# Nanobody substitutions against a Bacillota hydrolase

Target, a hydrolase from Bacillota (possibly one domain of it): MYSDYYLSDEHAVLRLAKEWREHKKIIIALDFDNTVYDFHHEGHTYADIFELLRACKEYGCYIVLFAARGDNENEFMTNYLKEHGIEIDGINENLPVVPFQTRKIYYNILLDDRAGLLSAYCTLKEALRIVSKDS

Starting nanobody, numbered sequentially like the target: QVQLVESGGGLVQAGGSLRLSCTASGYGFRHQIMAWYRQAPGKERELVAAIANGGLTLYADSVKGRFTISRDNTKNTVSLQMDSLKPEDTAVYYCNALYVRLRLGISKEFWGQGTQVTVSS

A model of the two together, with the target as the first chain:
């Protein structure tokens, strides 16, 4: 058991659910390579991530791509995700709904293979389950 | 395995109060989001309130200011204080626990059997 307030799985889940209910939509920052795209061509699948993202879109979310690729690849990334049923709302910048400008983009949750993807996936999945149970 | 036992339901007149209690047995109470859901006849089950181990709470808009969720980690209990009750609060109230160990890929949901709350006009 950690003493630091934010080092808590149950807090992360409930906070995301609370933000989602309060604002109706959350902002998901989404990495591209090795999170949703098989960058090294090793035959990996991303079906679980896609299924979750499609469910989040159906319920209501914004997705901002947060990828270390040049702007000339934006069309490729956008079309690739669209082919998997994922419409993105922006790339590497604060979305218009964010009322301030910063170098760090604002998001409620980050999905990135280098940022504890399993924990983030599970946090998002469980928060979605909580908010989807309102009648 | 977690088991949840609710108590405290009953019949009360509008404007009255009730306190629901739920005792969790089994493991991992401190890794659980504890919650109360309710289901009125002919309606879908809805979240009423939830509380995380560190004290963060979430309330349905329809109960904010009237209901208070709390937990006691030493007794493995969660409580729902329901004040200023309205006929619209009439439902079966269910205790719910969501056990989460996300780095292990574990999340498990557990339900109580429910307790009836009836608010007469």
């Amino acid at each position: 058991m950690y003493s630091d307030y934010y080092l808590s799985d149950e807090h992360a889940v409930l906070r995301l659910a609370k933000e989602w209910r309060e604002h109706k939509k959350i902002i998901i920052a989404l990495d591209f390579d090795n999170t949703v795209y098989d960058f090294h061509h090793e035959g990996h699948t991303y079906a679980d991530i896609f299924e979750l993202l499609r469910a989040c879109k159906e319920y209501g979310c914004y997705i901002v791509l947060f990828a270390a690729r040049g702007d000339n690849e934006n069309e490729f990334m956008t079309n690739y995700l669209k082919e998997h049923g994922i419409e993105i709302d922006g790339i590497n910048e604060n979305l218009p709904v964010v009322p301030f400008q910063t170098r760090k983009i604002y998001y409620n949750i980050l999905l990135d293979d280098r940022a504890g993807l399993l924990s983030a996936y599970c946090t998002l999945k469980e928060a979605l389950r909580i908010v989807s149970k309102d009648s | 395995q977690v088991q949840l036992v609710e108590s405290g339901g009953g019949l009360v007149q509008a404007g009255g109060s009730l306190r629901l209690s739920c005792t969790a047995s089994g493991y991992g109470f401190r890794h659980q989001i504890m919650a109360w859901y309710r289901q009125a006849p002919g309606k879908e089950r809805e979240l009423v309130a939830a509380i995380a181990n560190g004290g963060l709470t979430l309330y349905a808009d329809s109960v904010k200011g009237r209901f208070t969720i709390s937990r006691d980690n030493t007794k493995n209990t969660v409580s729902l204080q329901m004040d200023s009750l309205k006929p619209e609060d009439t439902a079966v109230y269910y205790c719910n626990a969501l056990y989460v160990r996300l780095r292990l890929g574990i999340s498990k949901e557990f339900w109580g059997q429910g307790t009836q709350v009836t608010v007469s006009s």

All structures and binding effects here are computed predictions, not laboratory measurements.

## Step 1

In the binder's CDR3, Leu102 packs against target Asp9, Ser119, Cys122 and Thr123 and makes a backbone hydrogen bond to Asp9, while binder Arg103 grazes Asp9, Leu118 and Ser119. What does L102Y + R103V do?

Prediction: A large predicted loss, with no reliable pose. Tyrosine may be too bulky here, though either substitution could be responsible. The starting design remains the template.

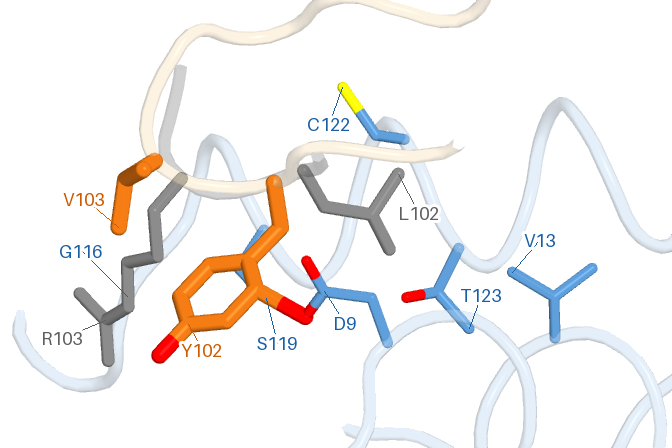
L102Y + R103V near target Asp9, Ser119, Cys122 and Thr123, with old side chains gray, new ones orange and target residues blue. These views use one predicted model apiece and draw its polar contacts as dashes; only those that persist from model to model count as bonds in the text.

## Step 2

Binder Asn53, in CDR2, rests against target Glu10. How does N53E + L102N, which also makes the CDR3 leucine polar, compare?

Prediction: Predicted affinity falls. Binder Glu53 puts negative charge beside target Glu10, probably at a cost. Binder Asn102 keeps most of leucine's contacts and hydrogen-bonds to target Thr123, but binder Val100 loses its packing against Glu10.

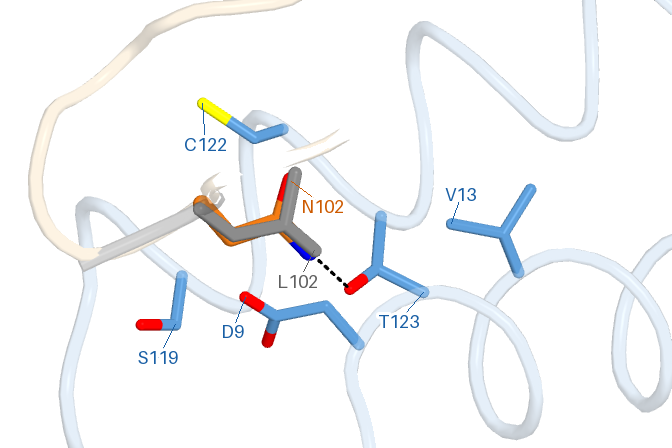
L102N with target Asp9, Val13, Ser119, Cys122 and Thr123.

## Step 3

The binder's Arg30 (CDR1) lies against target Met1, and its Val100 (CDR3) against target Asp9 and Glu10. What follows from R30K + V100A?

Prediction: The result is a predicted loss. Lys30 preserves the Met1 contact, whereas Ala100 only brushes Asp9, so the missing valine bulk is the likelier cause.

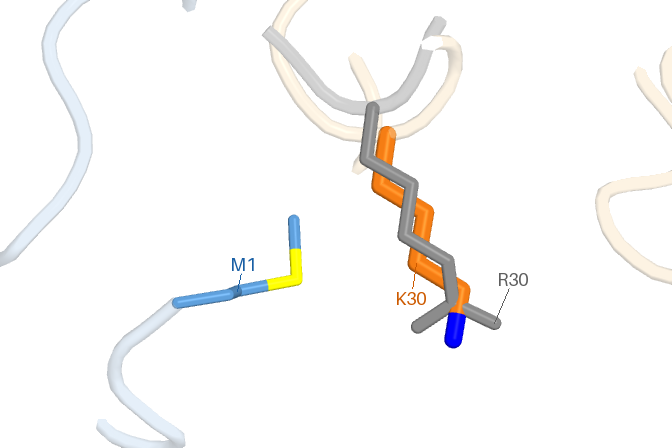
R30K beside target Met1.

## Step 4

Binder Gln32 (CDR1) hardly reaches target Glu10, and binder Gly54 (CDR2) hardly reaches target Tyr5. Does Q32M + G54L matter?

Prediction: Predicted affinity is essentially unchanged, and the template stays. Met32 remains peripheral. Leu54 now packs against Tyr5, so there appears to be room for a side chain, but this hydrophobic contact brings no evident benefit.

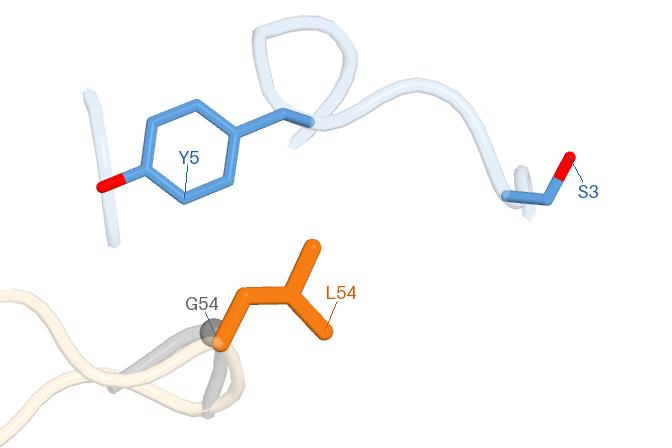
G54L near target Ser3 and Tyr5.

## Step 5

Binder His31, in CDR1, skims target Met1 and Glu10, and binder Gly54 skims target Tyr5. What about H31R + G54N?

Prediction: A predicted gain, and this design becomes the template. Asn54 packs against target Tyr5 and His11, hydrogen-bonding to His11 and the Tyr5 backbone. Binder Asn53 adds hydrogen bonds to target Ser8 and Glu10, and binder Leu102 reaches target Val13, although binder Arg30 leaves Met1. Since Arg31 stays marginal, the polar network around Asn54 is the more plausible explanation.

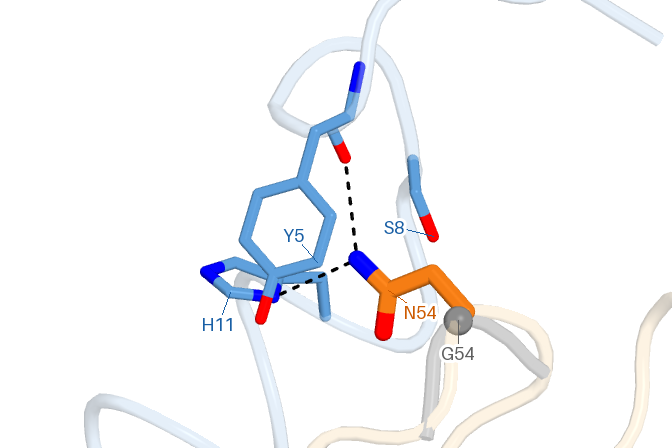
G54N among target Tyr5, Ser8 and His11.

## Step 6

Binder Asn53 now hydrogen-bonds to target Ser8 and Glu10, while binder Leu98 (CDR3) lightly touches target Glu126 and Ile130. How does N53D + L98V fare?

Prediction: Predicted affinity falls sharply. Asp53 keeps the Ser8 bond but trades the Glu10 bond for a like-charge approach, echoing step 2. Val98 no longer reaches Ile130, and binder Val100 loses its packing against target Asp9. Repulsion probably contributes.

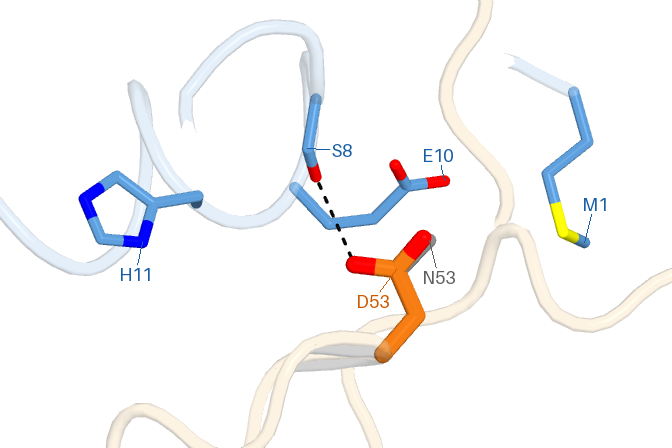
N53D near target Ser8, Glu10 and His11.

## Step 7

Binder Leu98 sits at the edge of target Glu126 and Ile130, and binder Leu102 spans target Asp9, Val13, Ser119, Cys122 and Thr123. What does L98H + L102Q bring?

Prediction: It brings a large predicted loss, despite new hydrogen bonds from His98 to Glu126 and from Gln102 to Thr123. Position 102 gives up Val13 and its backbone bond to Asp9, and binder Val100 stops packing against target Asp9 and Glu10. The new bonds seemingly cannot replace a close hydrophobic fit.

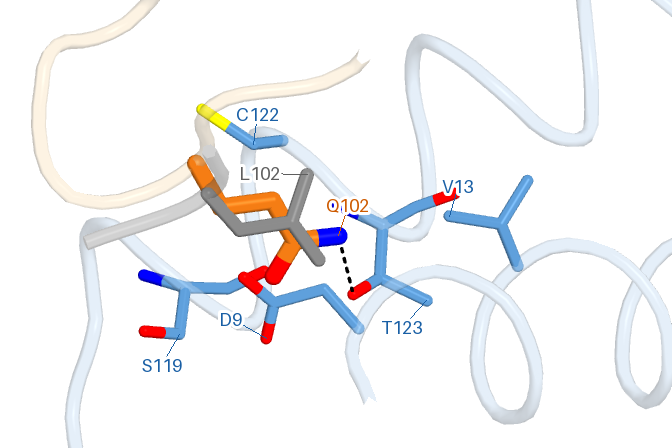
L102Q with target Asp9, Val13, Ser119, Cys122 and Thr123.

## Step 8

The binder's Leu58 (CDR2) covers Leu14, Ala17, Lys18 and Arg21 on a target helix, and its Ser107 (CDR3) hydrogen-bonds to target Glu126. What happens with L58R + S107T?

Prediction: Predicted affinity drops steeply, and no dependable pose emerges. Arginine would bring positive charge to a partly hydrophobic patch lined by Lys18 and Arg21, a likely mismatch, though Thr107 may contribute.

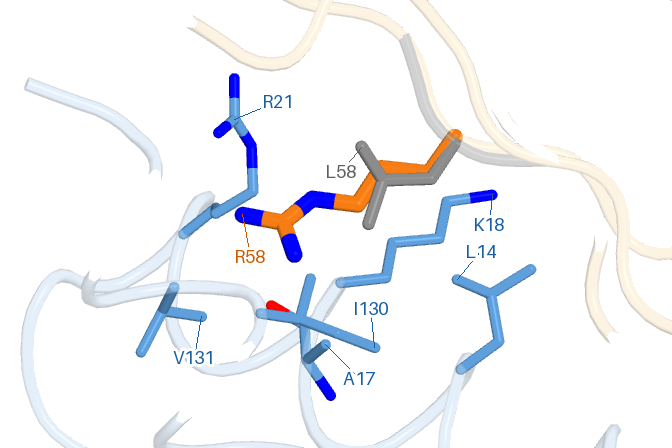
L58R overlaid on the template's pose, near target Leu14, Ala17, Lys18 and Arg21.

## Step 9

Binder Ala52, in CDR2, nestles against target Glu10 and Leu14, and binder Ser107 bonds to target Glu126. What is the effect of A52S + S107E?

Prediction: The predicted loss is large. Ser52 keeps alanine's contacts, but binder Asn53 loses its bond to Glu10. Glu107 forms a salt bridge with target Lys125 while crowding the like-charged Glu126, which may outweigh the attraction.

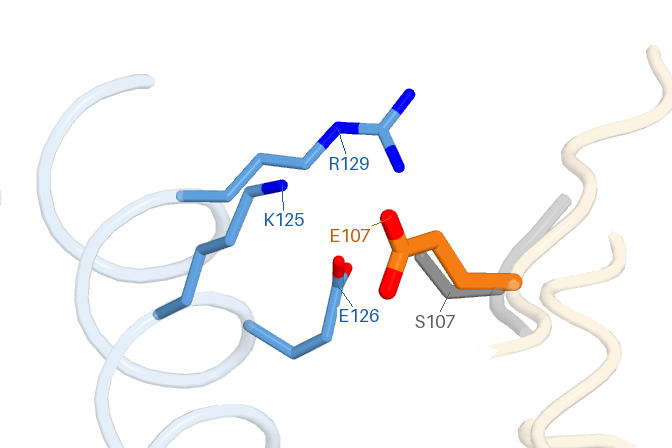
S107E beside target Lys125, Glu126 and Arg129.

## Step 10

Binder Thr57 (CDR2) makes a backbone hydrogen bond to target Lys18, and binder Arg103 grazes target Asp9, Leu118 and Ser119. Where does T57P + R103I lead?

Prediction: Predicted affinity falls a long way. Pro57 retains the bond and Ile103 touches the same residues just as lightly, so the contacts offer no explanation. Proline or branched isoleucine might strain the binder's backbone.

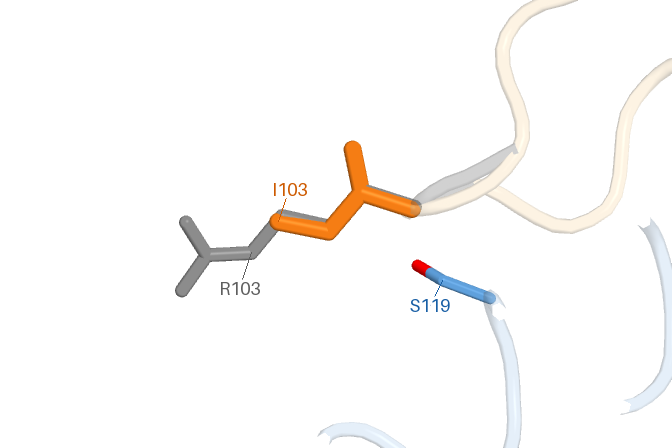
R103I near target Ser119.

## Step 11

In the binder's CDR3, Arg101 only brushes target Asp9, while Ser107 bonds to target Glu126. How does R101L + S107K compare?

Prediction: A large predicted loss follows. Lys107 lies against Glu126 without forming a salt bridge and comes close to the like-charged target Arg129. Leu101 stays peripheral, and binder Ala52 loses its packing against target Leu14. Together with step 9, this suggests that neither charge suits position 107.

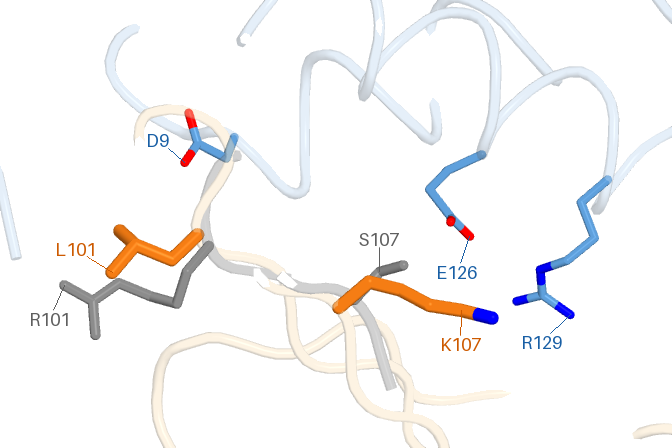
R101L + S107K with target Asp9, Glu126 and Arg129.

## Step 12

Binder Gln32 scarcely meets target Glu10, whereas binder Leu58 rests on target Leu14, Ala17, Lys18 and Arg21. What comes of Q32R + L58R?

Prediction: Predicted affinity falls heavily, without a trustworthy pose. Arg58 has now accompanied this result alongside two different substitutions, strengthening the inference that it conflicts with the positive residues nearby.

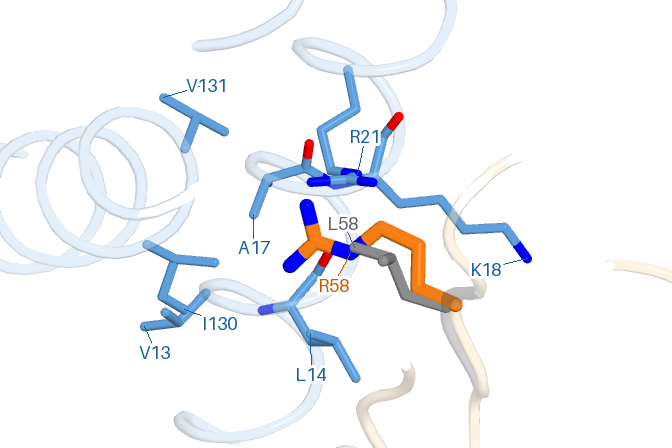
L58R superimposed on the template's pose, with target Leu14, Ala17, Lys18 and Arg21.

## Step 13

Binder Asn54 hydrogen-bonds to target Tyr5 and His11, and binder Leu102 sits between the target helices bearing Val13 and Cys122. What does N54Q + L102R change?

Prediction: This is a predicted loss. The longer Gln54 makes neither bond, and binder Asn53 loses both of its own. Arg102 gains a salt bridge to target Asp9 and a hydrogen bond to Thr123, but sheds its backbone bond and its packing against Val13 and Cys122. Both sites appear sensitive to side-chain shape.

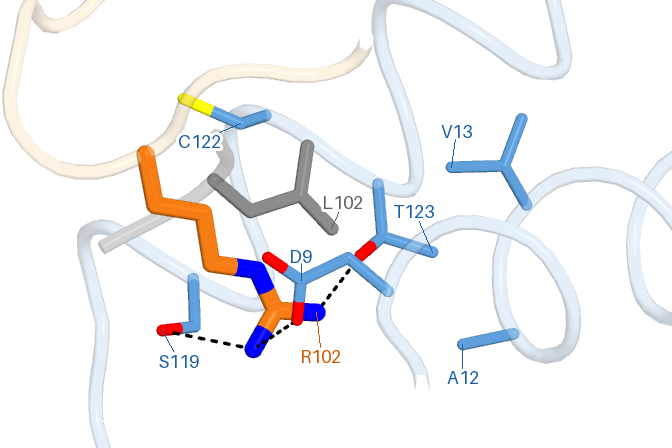
N54Q's partner substitution, L102R, among target Asp9, Val13, Ser119, Cys122 and Thr123.

## Step 14

Binder Asn53 bonds to target Ser8 and Glu10, while binder Arg103 skims target Asp9, Leu118 and Ser119. How does N53G + R103S fare?

Prediction: Predicted affinity rises, giving a new template. Gly53 forfeits both hydrogen bonds and only grazes Glu10, while Ser103 makes a backbone hydrogen bond to Ser119. Smaller residues may let the loops settle more comfortably, but their shares cannot be separated.

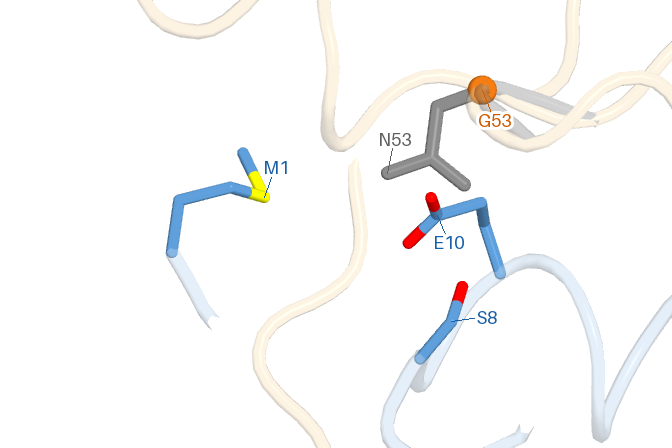
N53G near target Met1, Ser8 and Glu10.

## Step 15

Binder Gln32 remains at the fringe of target Glu10, and binder Ser107 still bonds to target Glu126. What results from Q32M + S107G?

Prediction: A predicted gain makes this the template. Met32 stays marginal, and Gly107 merely brushes target Glu126 and Arg129. The new contacts are in the binder's framework: Tyr37 hydrogen-bonds to target Lys133, and Leu47 packs against target Arg21 and makes a backbone bond to target Asp134. Q32M was part of a neutral pair in step 4, so glycine may be what lets the framework sit closer.

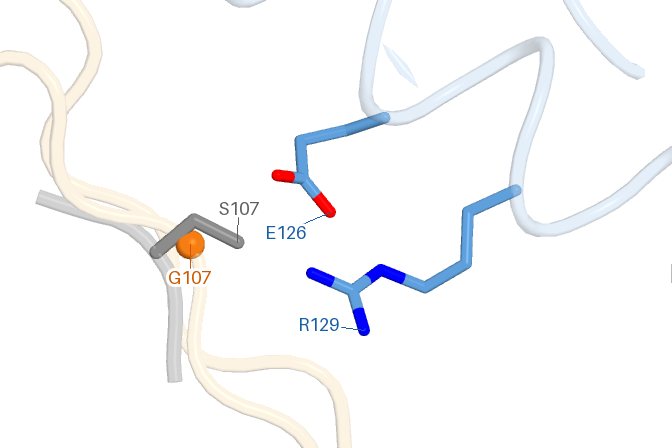
S107G beside target Glu126 and Arg129.

## Step 16

Binder Ile33, in CDR1, packs against target Glu10, Val13 and Leu14, and binder Ser103 bonds through its backbone to target Ser119. What does I33S + S103R do?

Prediction: The predicted loss is large, and the pose becomes unreliable. Earlier templates accommodate Arg103, so removing isoleucine's hydrophobic contact with Val13 and Leu14 is probably the main cause.

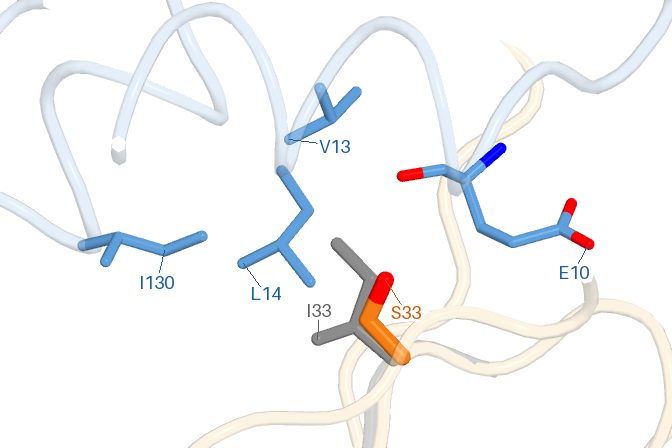
I33S overlaid on the template's pose, near target Glu10, Val13 and Leu14.

## Step 17

In the binder's CDR2, Ile51 just reaches target Leu14, while Leu58 packs against target Leu14, Lys18 and Arg21. Does I51M + L58I make a difference?

Prediction: Predicted affinity holds about level, and the template is kept. Met51 stays peripheral. Ile58 keeps leucine's contacts and adds target Ala17, while binder Leu98 loses its packing against target Arg129. Another aliphatic residue of the same size seems acceptable at 58.

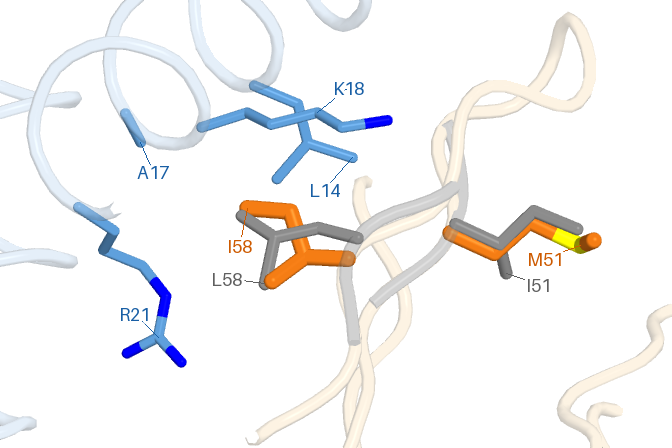
I51M + L58I with target Leu14, Ala17, Lys18 and Arg21.

## What does this target want from a binder?

The best design is the template from step 15, carrying H31R + Q32M + N53G + G54N + R103S + S107G. It shows a large predicted gain over the start, with a confidently modelled interface.

Its sequence: QVQLVESGGGLVQAGGSLRLSCTASGYGFRRMIMAWYRQAPGKERELVAAIAGNGLTLYADSVKGRFTISRDNTKNTVSLQMDSLKPEDTAVYYCNALYVRLSLGIGKEFWGQGTQVTVSS

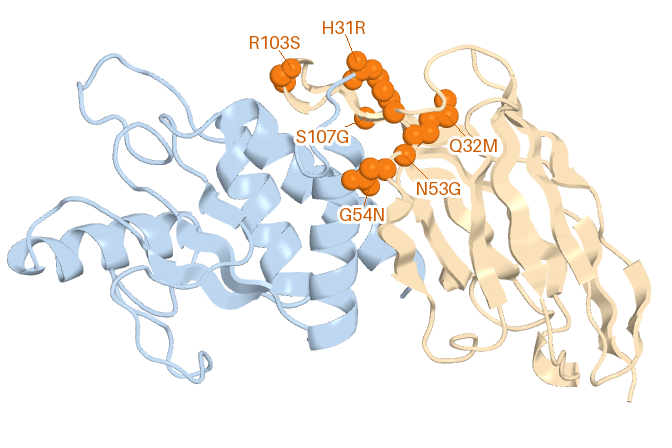
The final complex, with the target pale blue, the binder pale orange and side chains that differ from the start as orange spheres.

Because substitutions come in pairs, single-position preferences are inferences. The predictions favor an aliphatic core on the binder: Ile33, Ala50, Ala52, Leu56 and leucine or isoleucine at 58 around target Leu14, Val100 against target Asp9 and Glu10, and Leu102 between target Val13 and Cys122.

Around that core, they favor binder Asn54 bonding to target Tyr5 and His11, and small residues at binder positions 53, 103 and 107. At the target's C-terminal end, binder Leu98 packs against Glu126, Arg129 and Ile130, binder Glu109 forms salt bridges with Arg129 and Lys133, and framework Tyr37, Leu47 and Trp111 engage Lys133 or Asp134.

The predictions argue against acidic residues at binder position 53, arginine at 58, either charge at 107, smaller side chains at 33 or 100, and polar or aromatic replacements for Leu102. A new hydrogen bond or salt bridge is not expected to help when it costs packing or brings like charges together.